Designing a minibinder against a major facilitator superfamily protein

The target is a major facilitator superfamily domain-containing protein from the fungal family Elsinoaceae, possibly just one domain of it. Its site is a largely helical, hydrophobic surface with a few polar patches.

Target sequence: MPSLVQNALLLESLGNILGGLSFLLTPRLTLSLLVRDPSALNPLSLTLWQMLGGITLALTVPLLAAYSDTPTGEAQRRSAYVTLGMGEGVIVPLLLAGWVKGSSPFGEGMVFGGSAVLAGAAAWRVWCLVVRPEVMAVDGGRKGQ

Starting binder, 73 residues: SSLEKILLKLIIQQFMQLEINSLLVKYYVTEDEEEEDGDEEEEEKVEELREQPIKSFSDFFSFNFEFFIEILD

In silico complex, binder last:
């Protein structure tokens, strides 16, 4: 029976696969939902968005490896959460600072909704890494349950 | 424009995260083996592997700090 973290990894992997594919296959649709002025999109911004989609798919590989309930998989869980948390910890201030200065190319929904989702994910990762590290362990760290 | 700058920064950041993730996995795997076995040769490799993630973290935060300052200007 999958642990709490295994279910979270699978859900996140699924989201990354669907998101990454949507960036690659429908870049104008997905990027235009996030930017303040969709009419300003150009071939360069669309290409960069597609590249980001491809890298999102590449980042899914460590998440799927972390699903494995083995010592190697456990190491991958800790590594993936630290690195993703670092990224989220940088992106959230970036989005908010751009909005405060008035220089953000992103719409209000992306700035605040994106920040909330990313901060929530970072909080989840910190909770698993620091507060309840046993949930990262093989078999969810359960002893005699 | 600012959109393309941010997108390029995010692409570079994700590549750095892939590298950091790979280095950390090796660090965590070696840490577990050290607790169980503790070979002297493995200690030397662990020290070398530990230094690589620290350098990569420094590069990651330096890159993002510089970009953050650029956005505030």
């Amino acid at each position: 029976m999958p642990s709490l973290v295994q279910n979270a990894l699978l859900l996140e992997s699924l989201g990354n696969i669907l998101g990454g594919l949507s960036f690659l296959l429908t870049p104008r649709l997905t990027l235009s939902l996030l930017v303040r002025d969709p009419s300003a999109l150009n071939p360069l911004s669309l290409t960069l968005w597609q590249m980001l989609g491809g890298i999102t798919l590449a980042l899914t590989v460590p998440l799927l490896a972390a699903y494995s309930d083995t010592p190697t998989g456990e190491a991958q869980r800790r590594s993936a959460y630290v690195t993703l948390g670092m990224g989220e910890g940088v992106i959230v201030p970036l989005l908010l600072a751009g909005w405060v200065k008035g220089s953000s190319p992103f719409g209000e929904g992306m700035v605040f909704g994106g920040s909330a989702v990313l901060a929530g994910a970072a909080a989840w990762r910190v909770w698993c890494l620091v507060v309840r590290p046993e949930v990262m362990a093989v078999d969810g760290g359960r002893k005699g349950q | 424009s600012s959109l393309e700058k941010i997108l390029l920064k995010l692409i570079i950041q994700q590549f750095m995260q892939l590298e950091i993730n790979s280095l950390l996995v090796k660090y965590y795997v070696t840490e577990d083996e050290e607790e169980e076995d503790g070979d002297e040769e493995e200690e030397e490799k662990v020290e070398e592997l530990r230094e690589q993630p620290i350098k990569s973290f420094s590069d990651f935060f330096s890159f993002n700090f510089e970009f953050f300052i650029e956005i505030l200007d």

The binder's first helix runs from target L48 and L52 toward target Q76 and S79, while its second lies along target M86, V90 and L94. All structures and effects on binding are computed, not measured. Each step alters the best design so far and is compared with it.

We begin with Q13F in the first helix. Our calculations indicate that it strongly disfavors complex formation. Binder Q13 hydrogen-bonds to the backbone of target G87, whereas the variant cannot be placed reliably. Phenylalanine cannot make that bond and may be too bulky here. We keep the starting design.

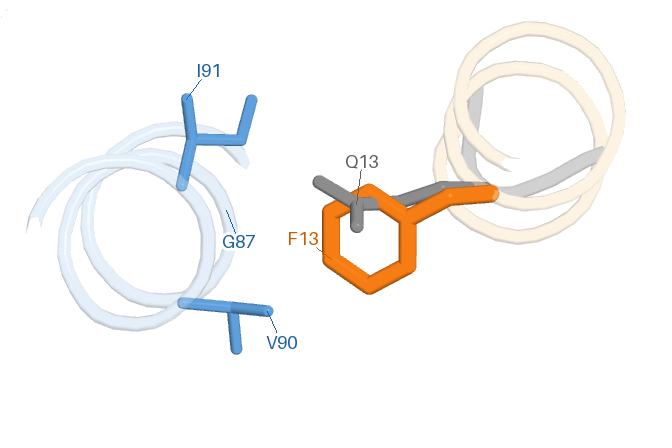
Q13F near target G87, V90 and I91, with the old side chain gray, the new one orange and target residues blue. In every panel, a dashed line is a polar contact in that particular model; the description keeps to bonds found in a majority of the models.

The next step is E34A, late in the first helix. Predicted affinity improves, and this becomes the best design so far. Neither side chain touches the target consistently. Elsewhere, binder Q13, Q17 and F61 gain packing against target I91, T83 and V90, respectively, while binder I20 leaves target T83. The benefit is presumably indirect, perhaps because alanine stabilizes the helix or relieves repulsion in an acidic stretch.

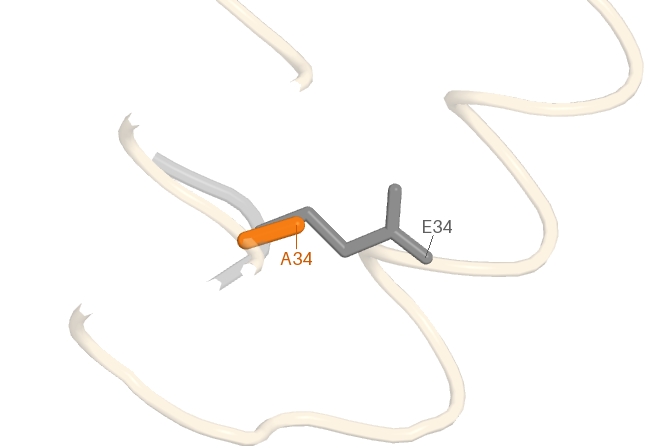
E34A, with no target residue close enough to draw.

With Q14R, modelled binding is preserved. Both residues lie against target I55 and L59, so arginine's hydrocarbon stem probably stands in for glutamine's. With no clear gain, Q14 stays.

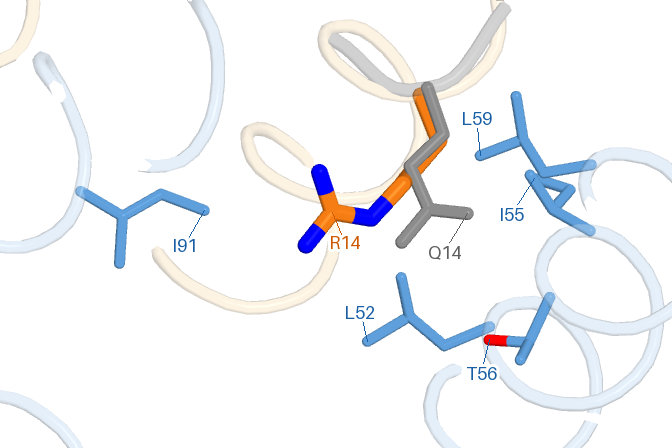
Q14R among target L52, I55, T56, L59 and I91.

The I71V variant, altered in the second helix, is expected to keep its affinity. Valine retains the contact with target L94 and adds target A97, but loses a backbone hydrogen bond to target K101. Either branched side chain seems adequate, and we retain I71.

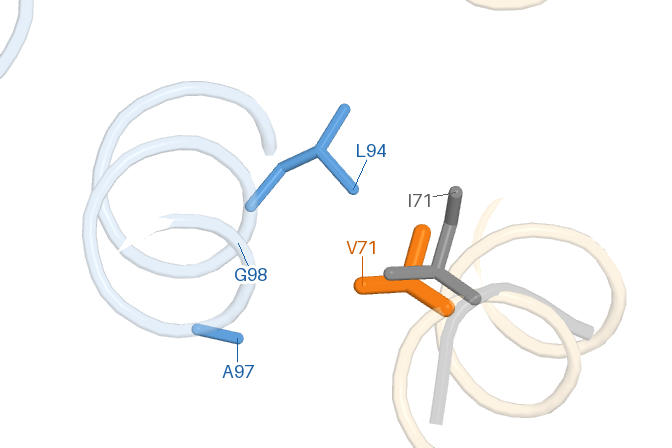
I71V beside target L94, A97 and G98.

For F61Q, also in the second helix, the calculations show complex formation to be heavily disfavored. Binder F61 rests on target M86 and V90, while glutamine finds no lasting contact. A polar amide is probably a poor replacement for a ring on this greasy patch, so F61 remains.

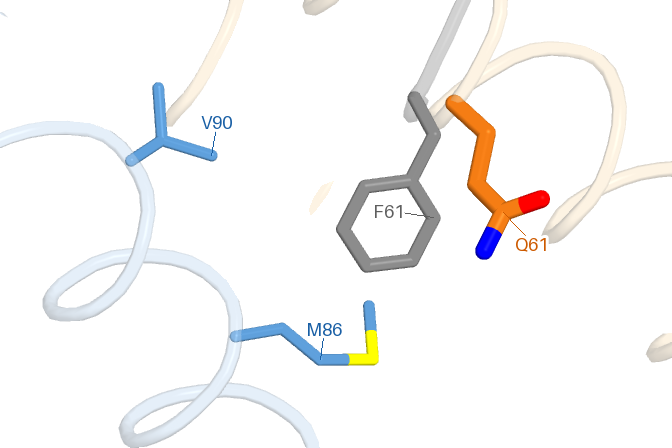
F61Q facing target M86 and V90.

Now Y28F and L72V come together. Predicted affinity is severely compromised, and both are dropped. Yet binder position 28 still touches target A75, R78 and S79, and position 72 keeps its backbone bond to target K101. Packing on target L52, T83 and I91 changes elsewhere, but the contacts do not reveal which substitution is responsible.

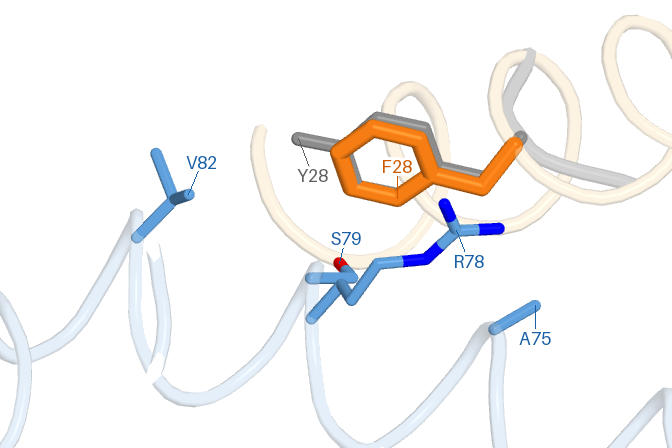
Y28F with target A75, R78, S79 and V82.

In the double mutant Q17D and Y28M, computed binding is greatly diminished. Binder Q17 packs on target T83 and hydrogen-bonds to its backbone, and binder Y28 covers target A75, R78 and S79. The variant has no dependable placement. Aspartate may be too short and charged, or methionine may poorly replace the ring. Neither is kept.

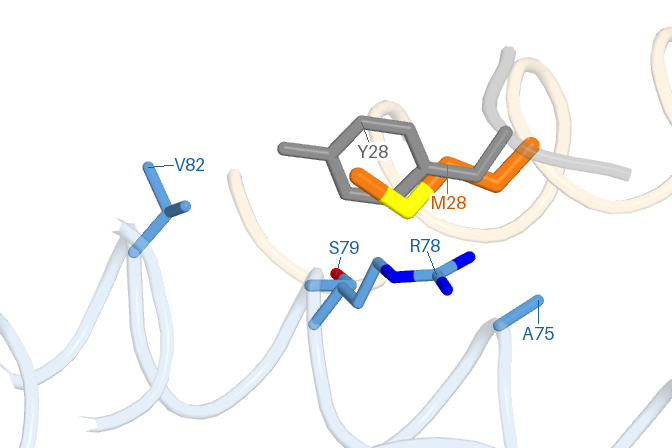
Y28M near target A75, R78, S79 and V82.

The D32N variant is predicted to keep its affinity. Binder D32 forms a salt bridge with target R78, which neutral asparagine only grazes. The charge pair therefore seems dispensable, although D32 stays.

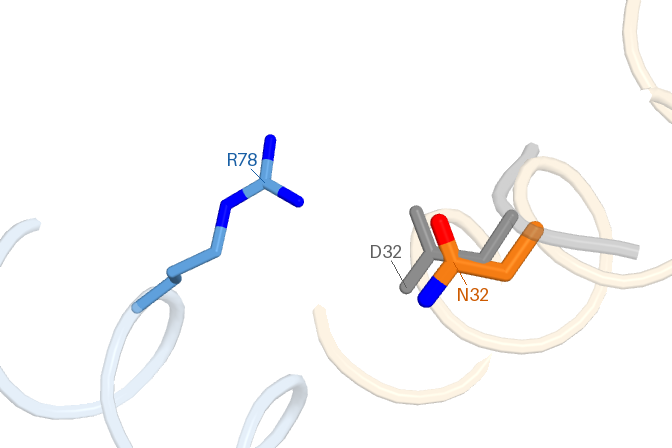
D32N opposite target R78.

Our calculations indicate that L8Q, early in the first helix, is neutral toward complex formation. Leucine only brushes target L48, while glutamine settles against it. This peripheral position appears to accept a polar residue, but the best design so far stands.

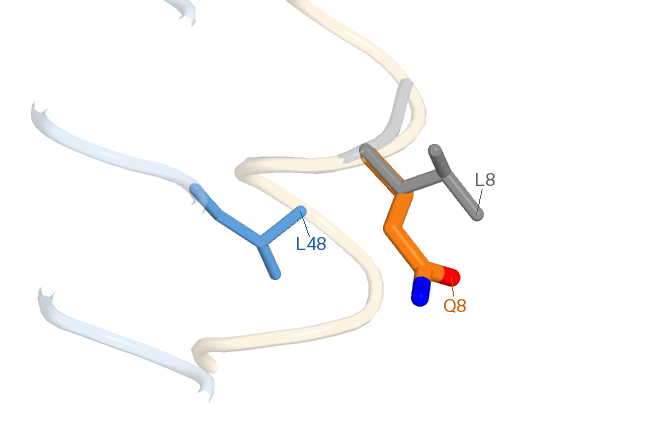
L8Q next to target L48.

Pairing I6F with V25F leaves predicted affinity essentially unaltered. At binder position 6, the ring trades target P105 for L94 and L95 while keeping F106. At position 25, it extends the contact from target Q76 to T72 and A75 as well. Backbone bonds to target K101 disappear, so gains and losses may cancel. The pair is set aside.

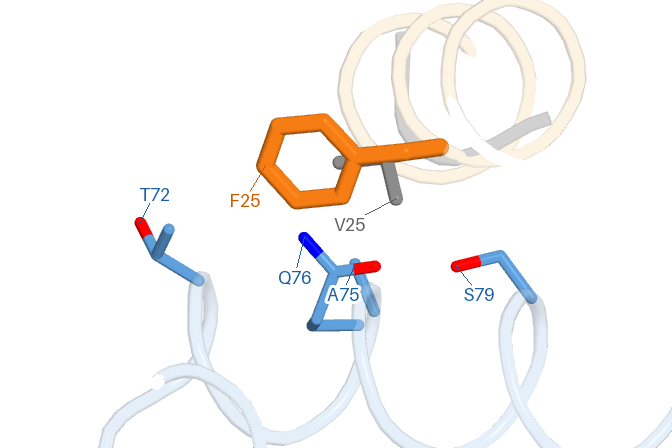
V25F against target T72, A75, Q76 and S79.

For mutant I11E, modelled binding is preserved. Binder I11 touches target L48, M51, L52 and I55, and glutamate keeps all but L48. That is surprising on a hydrophobic patch, but its methylenes may pack while the charge points outward. We keep I11.

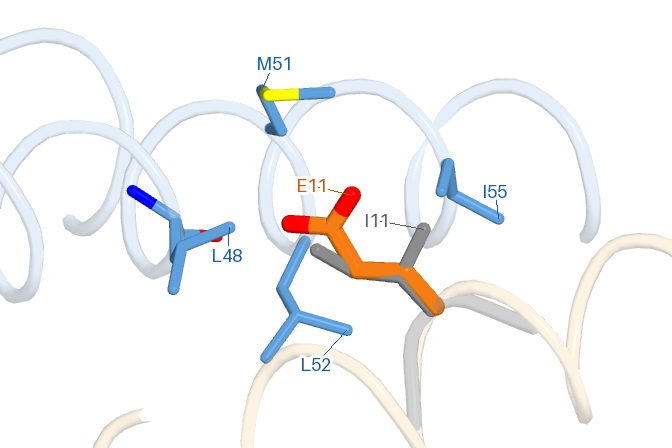
I11E among target L48, M51, L52 and I55.

The variant combining K9F and V25F is predicted to lose much of its affinity. The binder sits differently, and neither ring holds a contact, whereas binder K9 touched target L94 and binder V25 touched target Q76. Since V25F was tolerated alongside I6F, suspicion falls on K9F, though it is not tested alone. Both are discarded.

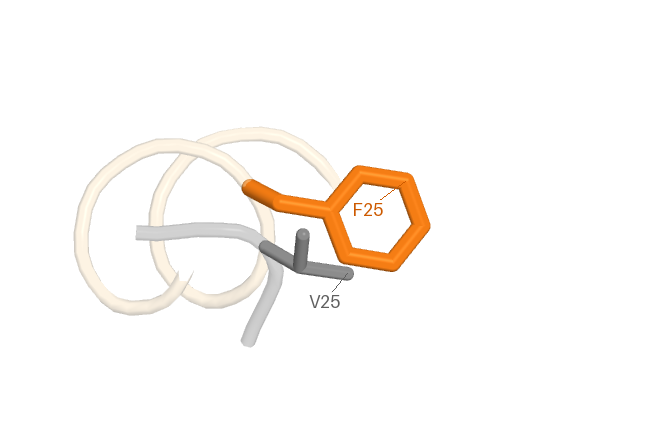
V25F in superimposed binder models, with no target residue close enough to draw.

D73L changes the binder's last residue, and by our calculations it disfavors complex formation. The backbone bond to target K101 survives, but packing on target L52, V90 and I91 is reduced elsewhere. Aspartate's charge may suit the nearby lysine, although no salt bridge is seen. D73 stays.

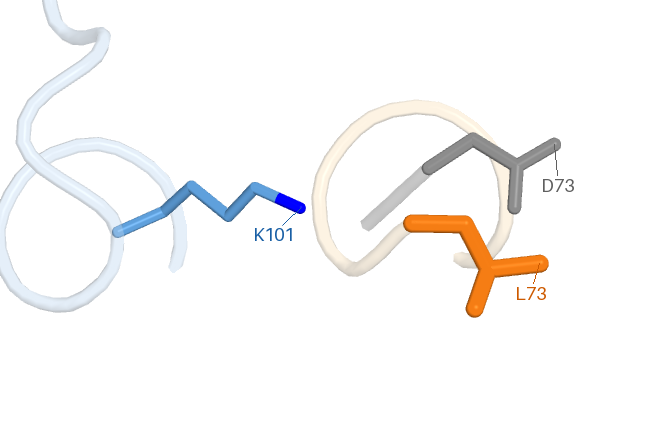
D73L beside target K101.

For F57L, in the second helix, predicted affinity is about the same. Leucine gives up target V82 but still meets target M86, suggesting that a ring is unnecessary here. The substitution is not carried forward.

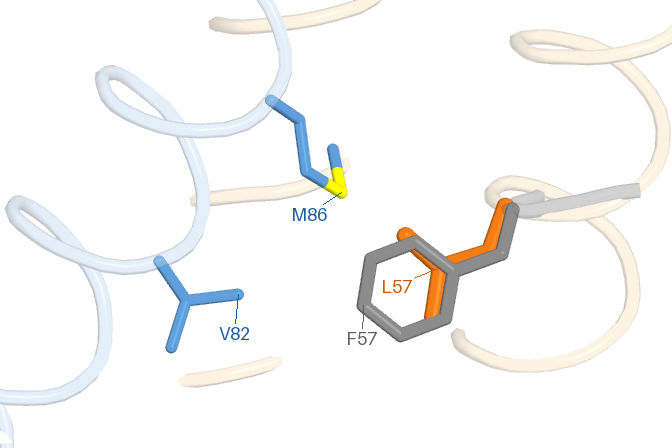
F57L near target V82 and M86.

Mutant F15L also preserves computed binding. Both side chains lean on target I55, and a smaller hydrophobic group apparently suffices. We leave F15 in place.

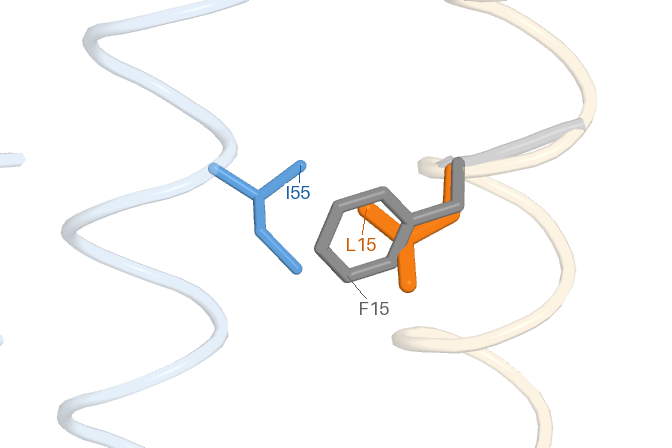
F15L against target I55.

The I11V variant is expected to keep its affinity. Like glutamate, valine holds target M51, L52 and I55 and releases L48, which binder L8 now covers. Position 11 looks forgiving despite its broad contact, and isoleucine remains.

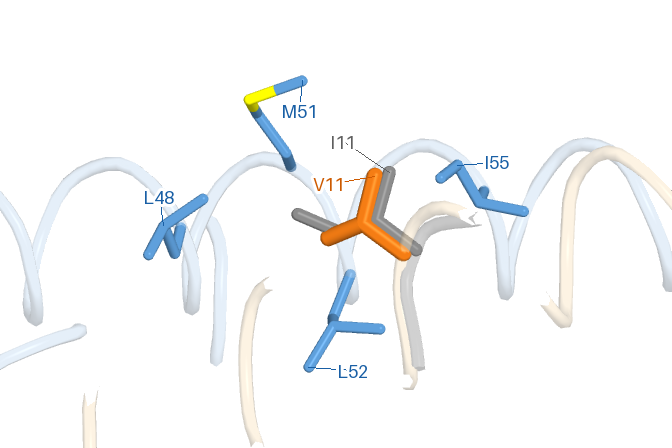
I11V with target L48, M51, L52 and I55.

Our calculations indicate that L24F strongly disfavors complex formation. Binder L24 fits against target S79 and V82, but the ring reaches only S79, and binder N21 loses its hydrogen bond to target Q76. That bond was also lost harmlessly with F15L, so poor fit of the larger side chain is the likelier cause. L24 is retained.

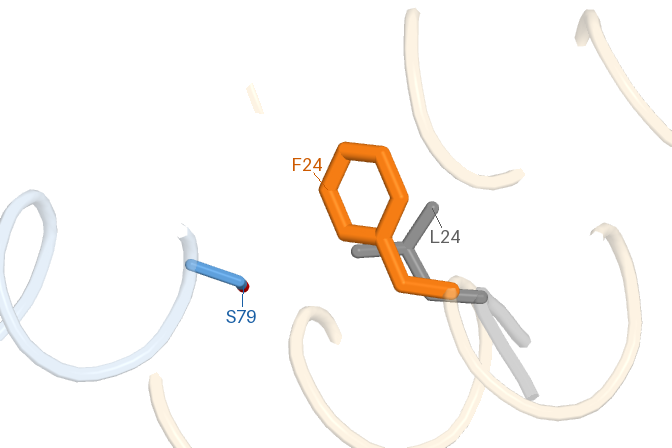
L24F near target S79, with the earlier binder laid onto the variant's pose.

With V25F and F57M together, predicted affinity improves, giving a new best design so far. Binder F25 again spreads over target T72, A75 and Q76, and binder M57 keeps target M86 while releasing V82. Binder F60, I71 and L72 add packing on target G87, A97 and K101, respectively, though some backbone bonds go. Broader packing may explain the gain, but neither substitution is isolated, so the credit belongs to the pair.

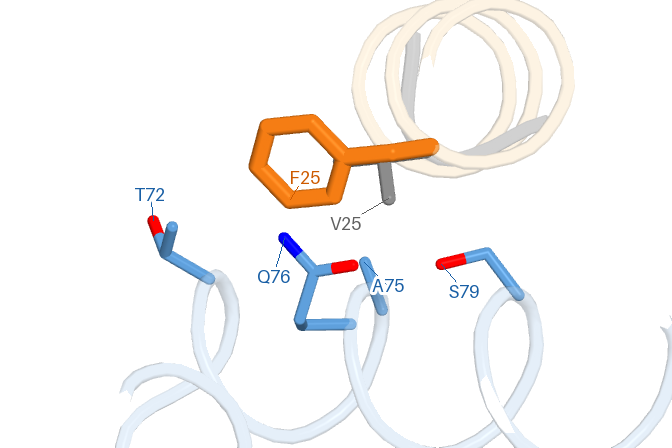
V25F beside target T72, A75, Q76 and S79.

In the mutant carrying Q13F and Y28F, modelled binding is sharply diminished. Binder Q13 had been packing on target I91, and binder Y28 on target A75, R78 and S79, but now no reliable complex emerges. Q13F had this effect alone earlier and could account for it, leaving the role of Y28F unresolved. Neither is adopted.

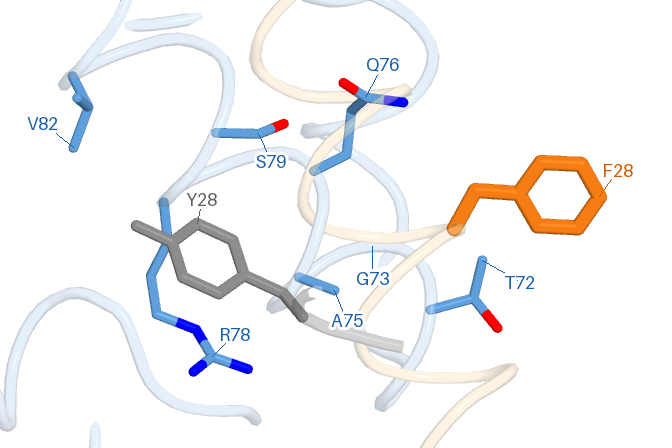
Y28F near target A75, Q76, R78 and S79, with the variant laid onto the earlier design's pose.

The best design overall carries E34A, V25F and F57M. Its interface is modelled with confidence, and it is predicted to bind far better than the start.

Final binder: SSLEKILLKLIIQQFMQLEINSLLFKYYVTEDEAEEDGDEEEEEKVEELREQPIKSMSDFFSFNFEFFIEILD

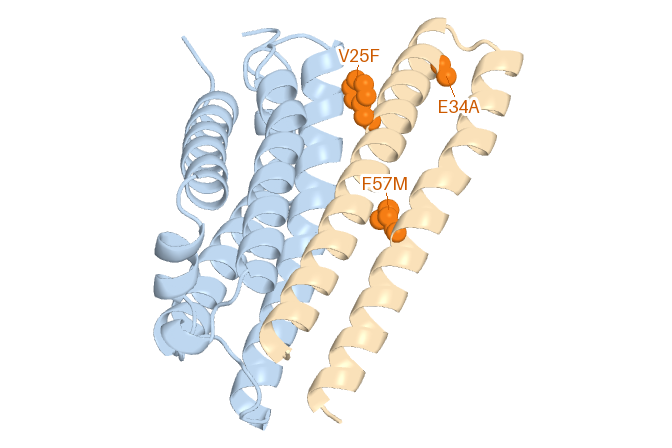
The final complex, with the target pale blue, the binder pale orange and the substituted side chains as orange spheres.

The predictions favor a binder that covers this target's hydrophobic surface with both helices. In the first, binder L3, L7, L10 and L18 lie along the stretch from target F106 through L48 and L52 to L59, while binder Q17 and N21 supply hydrogen bonds around target Q76, S79 and T83. Of these, only Q17 was varied, and never alone. In the second helix, binder F60, F61, F67 and F68 cover target M86, V90 and L94.

The clearest preferences are for glutamine at binder position 13, leucine at 24 and a large hydrophobic side chain at 61. The predictions also favor alanine at 34, aspartate at 73, and phenylalanine at 25 paired with methionine at 57. Positions 8, 11, 14, 15, 32 and 71 tolerate the changes tried. They argue against phenylalanine at 13 or 24, a polar residue at 61 and leucine at 73. Keeping binder K9, Q17, Y28 and L72 is prudent, although the evidence there comes only from paired substitutions.